# Side chains at the interface of a minibinder and an RNA methyltransferase

The starting design is a 70-residue minibinder that lays its first helix along a bacterial RNA methyltransferase, with its second helix supporting one end of the interface. All structures and outcomes here are computational predictions, and none is confirmed by experiment.

Target sequence: MEQITSAQNNRIKQANKLKKKRERDKTGLALIEGVHLIEEAYQSGIVITQLFAIEPARLDQQIIAYAQEVFEINMKVAESLSGTVTPQGFFAIIEKPQYDISKAQQVLLIDRVQDPGNLGTLIRTADAAGMDAVIMEKGTTDPYQDKVLRASQGSVFHLPVMTQDLDTFITQFNGPVYGTALENAVAYKEVTSSDSFALLLGNEGEGVNPELLAHTTQNLIIPIYGKAESLNVAIAGSILLYHLKG

Starting binder: LPPWLDPEYSPRDRERLREARIRALKNLIPNIKKKIAKAEAAGDSPENRARIATLRKVLVEAEAELAELE

Modelled complex:
């Protein structure tokens, strides 16, 4: 097993560059941390190009065999790579998967959600609800950043999560498209579940782009009975997804 | 019981889980084959023979599972 003991090693520098969206977009690669995410990636058939571990023998032998390259690291290197205060000491570089969603019937559409916690929670909720895909507009925060990966708890690997032009997608979608906006909205309980639907959620401050709302079938609201001004987008999305799933 | 056969899931969710497993196997199999080829080219050692044996076991199991699902 090859060892890496310096954070100045070129492989560690490359891995650290993947903390930036620009490098992920350029290379099609991502950095993941922790045994759970690595296991989820393996079980989903995600390509693991490099695996970095403090104690490789503590990983399942099938995962070690599957990874294209495996390196033993020390704590100093783990601290350089970690997105957390106390690193687990297990990291992987993966290839971001490609998906065919042409048969997707129940989809979550995300227009420019910015908070990594919100996006990760929405991905996890879509997975739990049995959605076919999560489709994001350009300008949405990157699902392969460390905080989103952690918040999604492996769900990013369980279903298609991808970027597409939402205007084009909505125009071609066969089924109702529900927006989240006050304009021409009904209370969500007035809409019933169906085998095909898209739910469109928007930016935390600006909401859904008005050009996208022009193509929605029906906008939904969640009535607020107290003094709160609004619901968090991940909470609103969770309520609406489970209602629309039936 | 595999999730795609579990009656506690809806028929649609079982089909989604089955399709996801097929996709995972179709990615896994070529990746294992590349790893075996690289390991065979790297030369003969007890560690390398054990690695190849593990990879071949995973490959056989993955191919059998894919054949059963398709």
């Amino acid at each position: 097993m090859e060892q890496i003991t310096s954070a100045q090693n070129n492989r560690i520098k490359q891995a650290n560059k993947l903390k930036k969206k620009r490098e992920r977009d350029k290379t099609g690669l991502a950095l993941i941390e922790g045994v759970h995410l690595i296991e989820e990636a393996y079980q989903s058939g995600i390509v693991i190009t490099q695996l970095f571990a403090i104690e490789p023998a503590r990983l399942d032998q099938q995962i070690i065999a599957y990874a294209q390259e495996v390196f033993e690291i020390n704590m100093k290197v783990a601290e350089s790579l970690s997105g957390t205060v106390t690193p687990q000491g297990f990291f992987a570089i993966i290839e971001k998967p490609q998906y065919d969603i042409s048969k997707a019937q129940q989809v979550l559409l995300i227009d420019r959600v910015q908070d990594p916690g919100n996006l990760g929670t929405l991905i996890r909720t879509a997975d739990a609800a049995g959605m076919d895909a999560v489709i994001m507009e350009k300008g949405t925060t990157d699902p392969y950043q460390d905080k989103v990966l952690r918040a999604s708890q492996g769900s990013v690997f369980h279903l298609p999560v991808m970027t597409q032009d939402l205007d084009t997608f909505i125009t071609q979608f066969n089924g109702p498209v529900y927006g989240t906006a006050l304009e021409n909205a009904v209370a969500y309980k007035e809409v019933t579940s169906s085998d095909s639907f898209a739910l469109l959620l928007g930016n935390e401050g600006e909401g859904v782009n008005p050009e996208l709302l022009a193509h929605t079938t029906q906008n939904l609201i969640i009535p607020i009975y107290g003094k709160a001004e609004s619901l968090n987008v991940a909470i609103a999305g969770s309520i609406l997804l489970y209602h629309l799933k039936g | 019981l595999p999730p795609w056969l579990d009656p506690e899931y809806s028929p649609r969710d079982r089909e989604r889980l089955r399709e996801a497993r097929i996709r995972a196997l179709k990615n896994l199999i070529p990746n294992i084959k590349k790893k075996i080829a690289k390991a065979e080219a790297a030369g003969d050692s007890p560690e390398n023979r054990a690695r190849i044996a593990t990879l071949r076991k995973v490959l056989v199991e993955a191919e059998a599972e894919l054949a059963e699902l398709e």

Early in the first helix, binder Arg12 meets target Gln106 and Asp132. Midway along, binder Arg21 hydrogen-bonds to the backbone of target Gln43, and binder Ala24 rests on target Ser44. Binder Leu28, Asn31 and Lys35 gather around target Tyr66. From the second helix, binder Leu55 and Val58 lie against target Ala65 and Gln62, respectively.

Every mutation is in the binder, and each round is compared with the running best, initially the starting design.

## The two ends of the interface

Problem 1. I'm deciding whether to order the R12Y variant. Is it predicted to bind better or worse than the running best?

Solution. Neither; it is about the same. Binder Arg12 hydrogen-bonds to target Gln106 and forms a salt bridge with target Asp132, but sits near the positive target Lys245. Tyrosine still lies against Gln106 and hydrogen-bonds to Asp132. Losing an attraction and a repulsion together may even out.

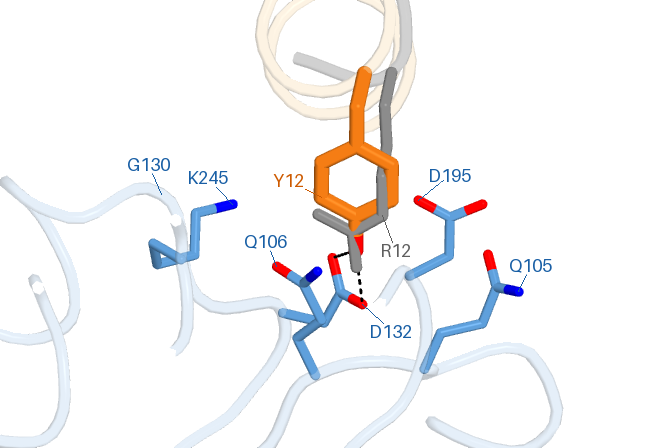
R12Y near target Gln106, Asp132 and Lys245, with the old side chain gray, the new one orange and target residues blue. The close-ups each come from a single predicted structure, whose polar contacts are dashed; some don't hold up in repeat predictions, and the text doesn't count them.

Problem 2. Weaker or stronger: the binder with D13S+N31Y?

Solution. Weaker, by prediction. Beforehand, binder Asp13 only grazes target Gly130 and Lys245, while binder Asn31 rests on target Tyr66. The variant cannot be placed reliably, so its contacts offer no explanation, and neither mutation can be singled out.

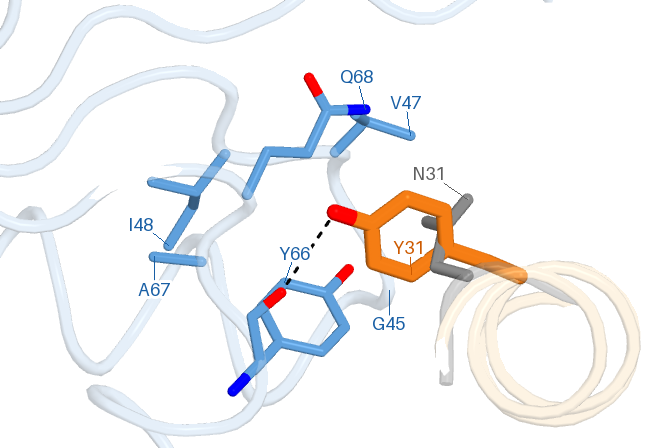
N31Y beside target Val47, Tyr66 and Gln68.

Problem 3. Is K38R+R51K likely to strengthen binding?

Solution. No, it is predicted to be neutral. Binder position 38 skims target Gln68 with either side chain. On the second helix, binder Arg51 brushes target Ala65, and lysine finds no lasting contact. Both swaps keep their charge at the margin of the interface, where little seems to be at stake.

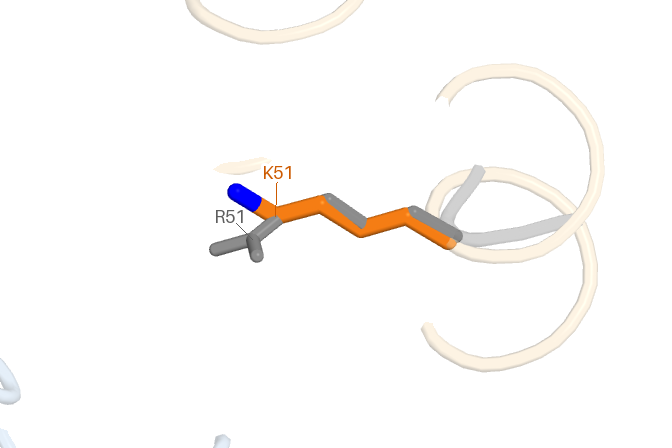
R51K, with the old binder laid onto the new pose and no target residue close enough to draw.

Problem 4. Is the R12F+R51D variant worth pursuing for binding?

Solution. Not for binding, which is computed to be unchanged. Binder Phe12 gives up arginine's polar bonds and lies against target Lys103, Ala104 and Asp132, while binder Asp51 has no steady partner. The pose shifts: binder Arg16 reaches target His158 and Pro160, binder Asn31 leaves target Tyr66, and binder Asp13 nears the like-charged target Asp132. Gains and losses apparently balance.

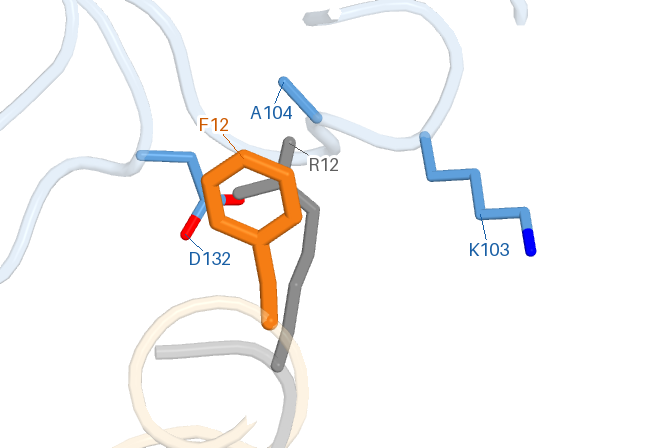
R12F with target Lys103, Ala104 and Asp132, the old binder laid onto the new pose.

Problem 5. Is binding better after R16L, or not?

Solution. Not better; predicted binding is unchanged. Binder Arg16 only skirts the target loops around Gly130 and His158, so there may be little to lose. Leucine settles against Gly130, while binder Arg23 and Arg51 gain hydrogen bonds to the backbones of target His158 and Ala65, respectively. The starting design remains the running best.

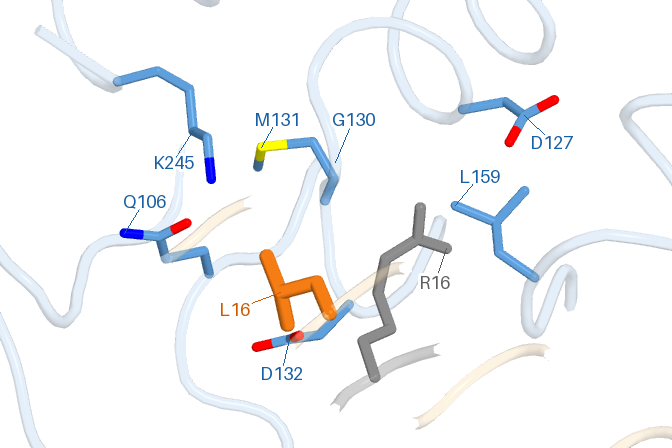
R16L among target Gly130, Met131, Asp132 and Leu159.

## Along the first helix

Problem 6. Does E19R+L28M weaken the interaction between binder and target?

Solution. No, the modelled interaction tightens greatly, and this becomes the running best. Binder Glu19 has no steady contact, whereas Arg19 just reaches target Asp132, against which binder Arg16 now also packs. Binder position 28 moves from target Tyr66 to Tyr42 and Gly45. A positive charge plausibly suits the acidic Asp132, and flexible methionine may fit where branched leucine cannot, but the credit cannot be divided between them.

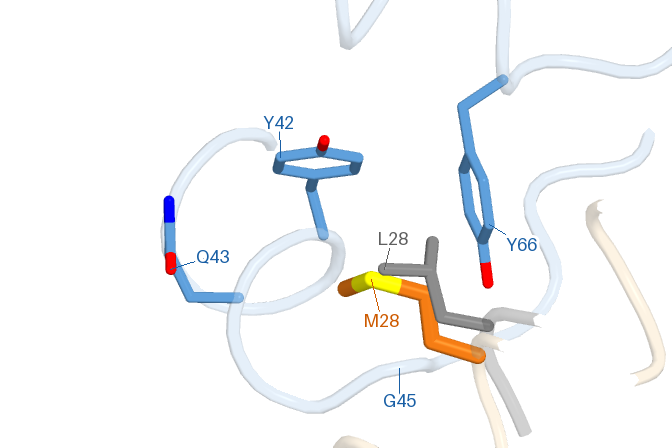
L28M with target Tyr42, Gly45 and Tyr66.

Problem 7. I'm considering ordering R16L on this new background. Should I expect better or worse binding than the running best?

Solution. Worse; predicted binding drops sharply. Binder Arg16 now hydrogen-bonds to the backbone of target Gly130 and lies against Gly130 and Asp132. Leucine's side chain cannot donate that bond, and the variant has no dependable pose. The same mutation is neutral in round 5, which suggests that arginine matters once it engages this loop.

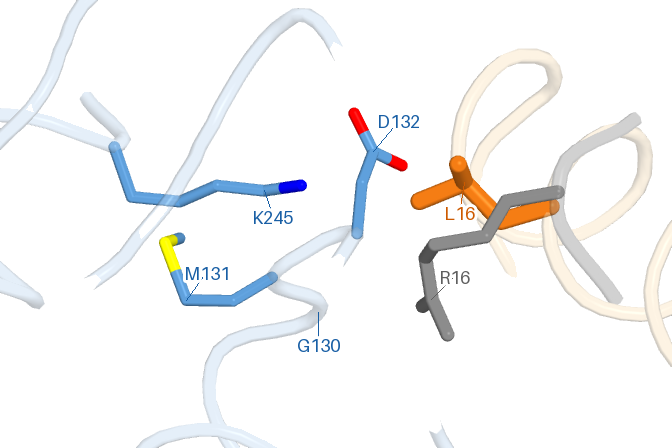
R16L near target Gly130, Asp132 and Lys245, the variant laid onto the earlier design's pose.

Problem 8. Weaker or stronger: the binder with N31E?

Solution. Stronger in the prediction, and the mutation is carried forward. Binder Asn31 rests on target Tyr66; glutamate keeps that contact and also reaches target Val47. Its extra methylene group probably helps it span the two.

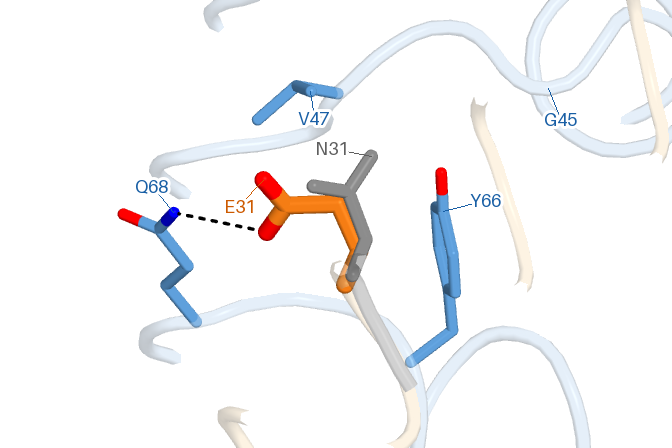
N31E with target Val47, Tyr66 and Gln68.

Problem 9. Is D13A+M28S likely to strengthen binding?

Solution. No, it is expected to weaken it greatly. Alanine removes the salt bridge that binder Asp13 now makes with target Lys245. Binder Ser28 touches target Tyr66, giving up methionine's hold on target Tyr42 and Gly45. The pose also shifts, moving binder Arg16 from target Gly130 toward His158 and Leu159. Lost charge pairing, lost nonpolar bulk or both could be responsible.

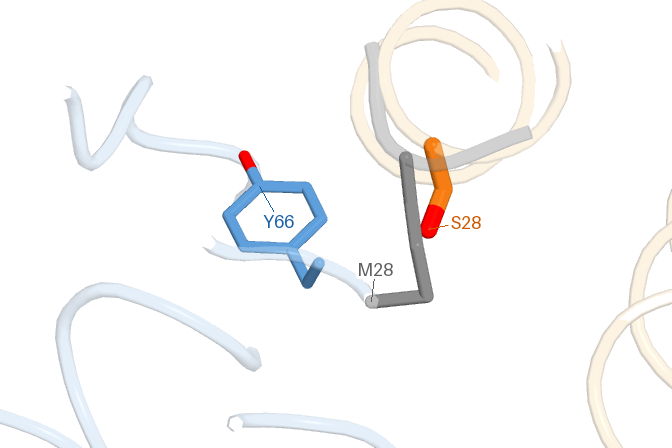
M28S beside target Tyr66, the old binder laid onto the new pose.

## Around target Ala65 to Gln68

Problem 10. Is the K35L variant worth pursuing for binding?

Solution. Yes, it is predicted to bind better and becomes the running best. Binder Lys35 hydrogen-bonds to the backbones of target Ala67 and Gln68. Leucine forfeits those bonds, stays against Gln68 and adds packing with target Tyr66. Covering the aromatic ring may be worth more than polar bonds for which water competes.

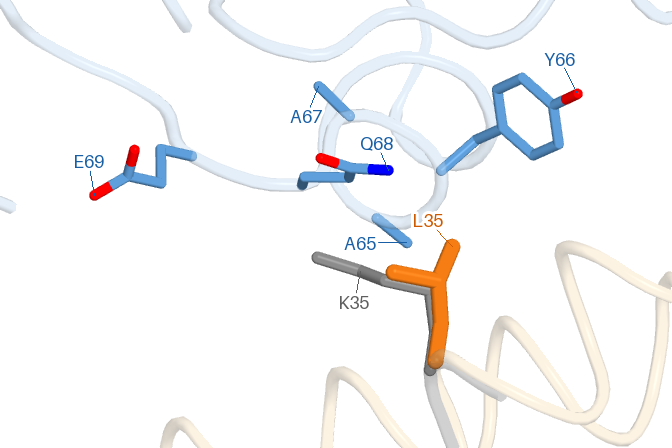
K35L with target Tyr66, Ala67 and Gln68.

Problem 11. Is binding better after L35I+L55A, or not?

Solution. Not better; computed binding is about the same, so both leucines stay. Binder Ile35 keeps target Tyr66 but loses Gln68, and the small binder Ala55 scarcely reaches target Ala65. Binder Arg51 moves a backbone hydrogen bond from target Ala65 to Gln68. Some lost packing appears tolerable here, perhaps because Tyr66 remains covered.

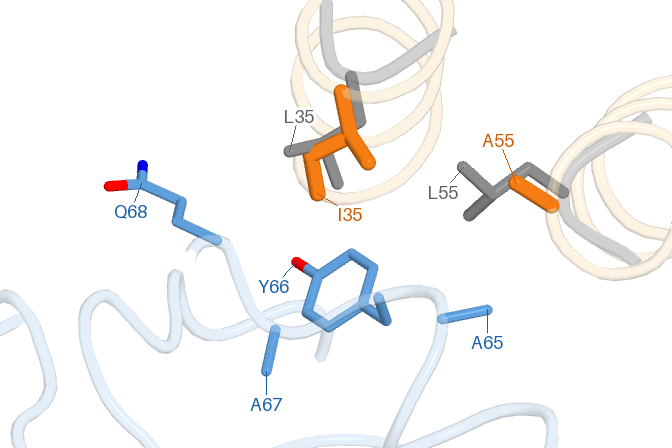
L35I+L55A with target Ala65, Tyr66 and Gln68.

Problem 12. Does E31F+L35K weaken the interaction?

Solution. Yes, it weakens the predicted interaction. Binder Phe31 lies against target Val47, Tyr66 and Gln68 but lacks the hydrogen bond that Glu31 now makes to Gln68. Binder Lys35 leaves Tyr66 and bonds to the backbones of target Ala65 and Ala67, while binder Arg51 loses its bonds to those same residues. Undoing K35L plausibly contributes, given round 10, though phenylalanine's own effect is unknown.

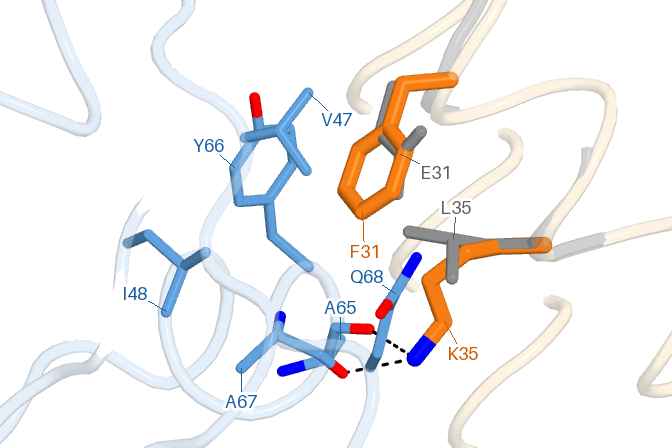
E31F+L35K with target Val47, Ala65, Tyr66, Ala67 and Gln68.

Problem 13. I'm weighing an order of D13T+R51W. Does it bind better or worse than the running best?

Solution. Worse; modelled binding falls steeply. Binder Thr13 loses the salt bridge to target Lys245 and only grazes target Ala129 and Gly130. Binder Trp51 retains arginine's contacts with target Ala65 but loses the backbone bond to target Ala67. Binder Arg16 also trades its bond to target Gly130 for bonds to target Asp127. Both ends of the interface change, so either mutation could carry the cost.

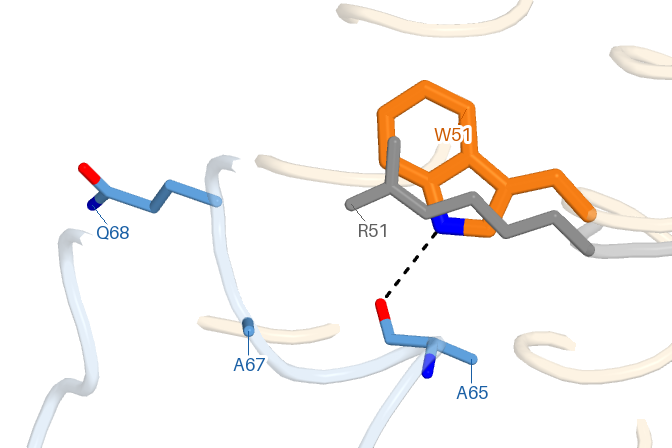
R51W beside target Ala65, Ala67 and Gln68.

## The arginine-rich stretch of the first helix

Problem 14. Weaker or stronger: the binder with R16K+R21I?

Solution. Much weaker, as predicted here. In the running best, binder Arg16 and Arg21 hydrogen-bond to the backbones of target Gly130 and Gln43, respectively. Lysine keeps the charge without arginine's broad guanidinium group, and isoleucine has no side-chain donor. Those bonds may suffer, but the variant's placement is too uncertain to tell.

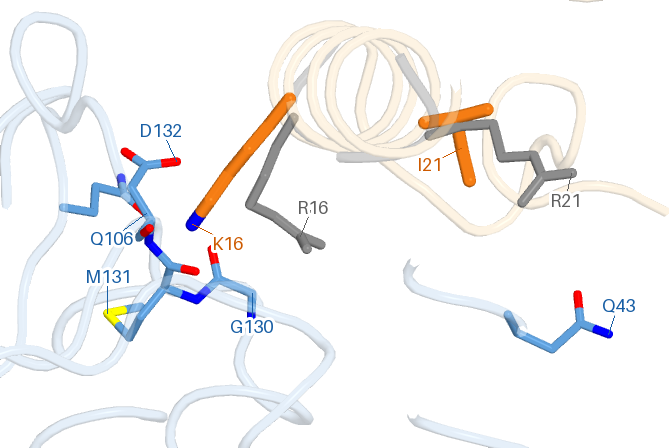
R16K+R21I with target Gln43, Gly130 and Asp132, the variant laid onto the earlier design's pose.

Problem 15. Is R23Y likely to strengthen binding?

Solution. No, the prediction is neutral, and binder Arg23 stays. Arginine lies against target Tyr99 and Pro160. Tyrosine keeps Tyr99 and swaps the Pro160 contact for a hydrogen bond to the backbone of target Gln98, apparently an even trade.

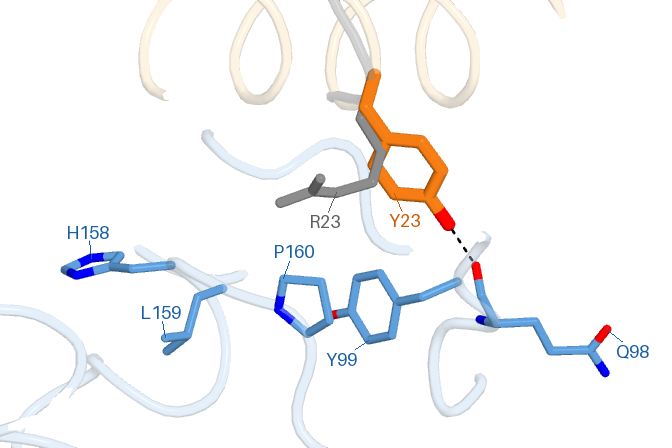
R23Y with target Gln98, Tyr99 and Pro160.

## The whole interface

The overall best is the design from round 10, carrying E19R+L28M+N31E+K35L. Its modelled interface is confident, and it is predicted to bind far better than the start.

Final binder: LPPWLDPEYSPRDRERLRRARIRALKNMIPEIKKLIAKAEAAGDSPENRARIATLRKVLVEAEAELAELE

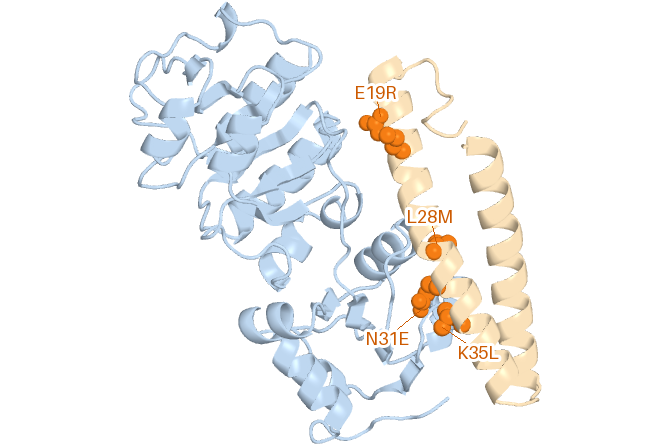
The final complex, with the target pale blue, the binder pale orange and side chains that differ from the start as orange spheres.

Around target Tyr42, Val47 and Tyr66, the predictions favor side chains with enough reach and nonpolar surface to pack: binder Met28, Glu31 and an aliphatic residue such as Leu35. Near target Gly130, Asp132 and Lys245, they favor matched charges and hydrogen bonds, with binder Arg16 on the Gly130 backbone, binder Arg19 paired with Asp132 and binder Asp13 paired with Lys245. Binder Arg21 and Arg51 add bonds to the target backbone. Among these positions, single mutations support the choices at 16, 31 and 35; the rest are inferred from contacts and paired changes.

Binder positions 12 and 23 accept aromatic residues without predicted gain in the backgrounds tried. The predictions argue against leucine at 16 once arginine engages its loop, and against lysine at 35. With less certainty about the individual cause, they also disfavor removing the negative charge at 13, shrinking Met28 to serine or taking the hydrogen-bond donor from position 21.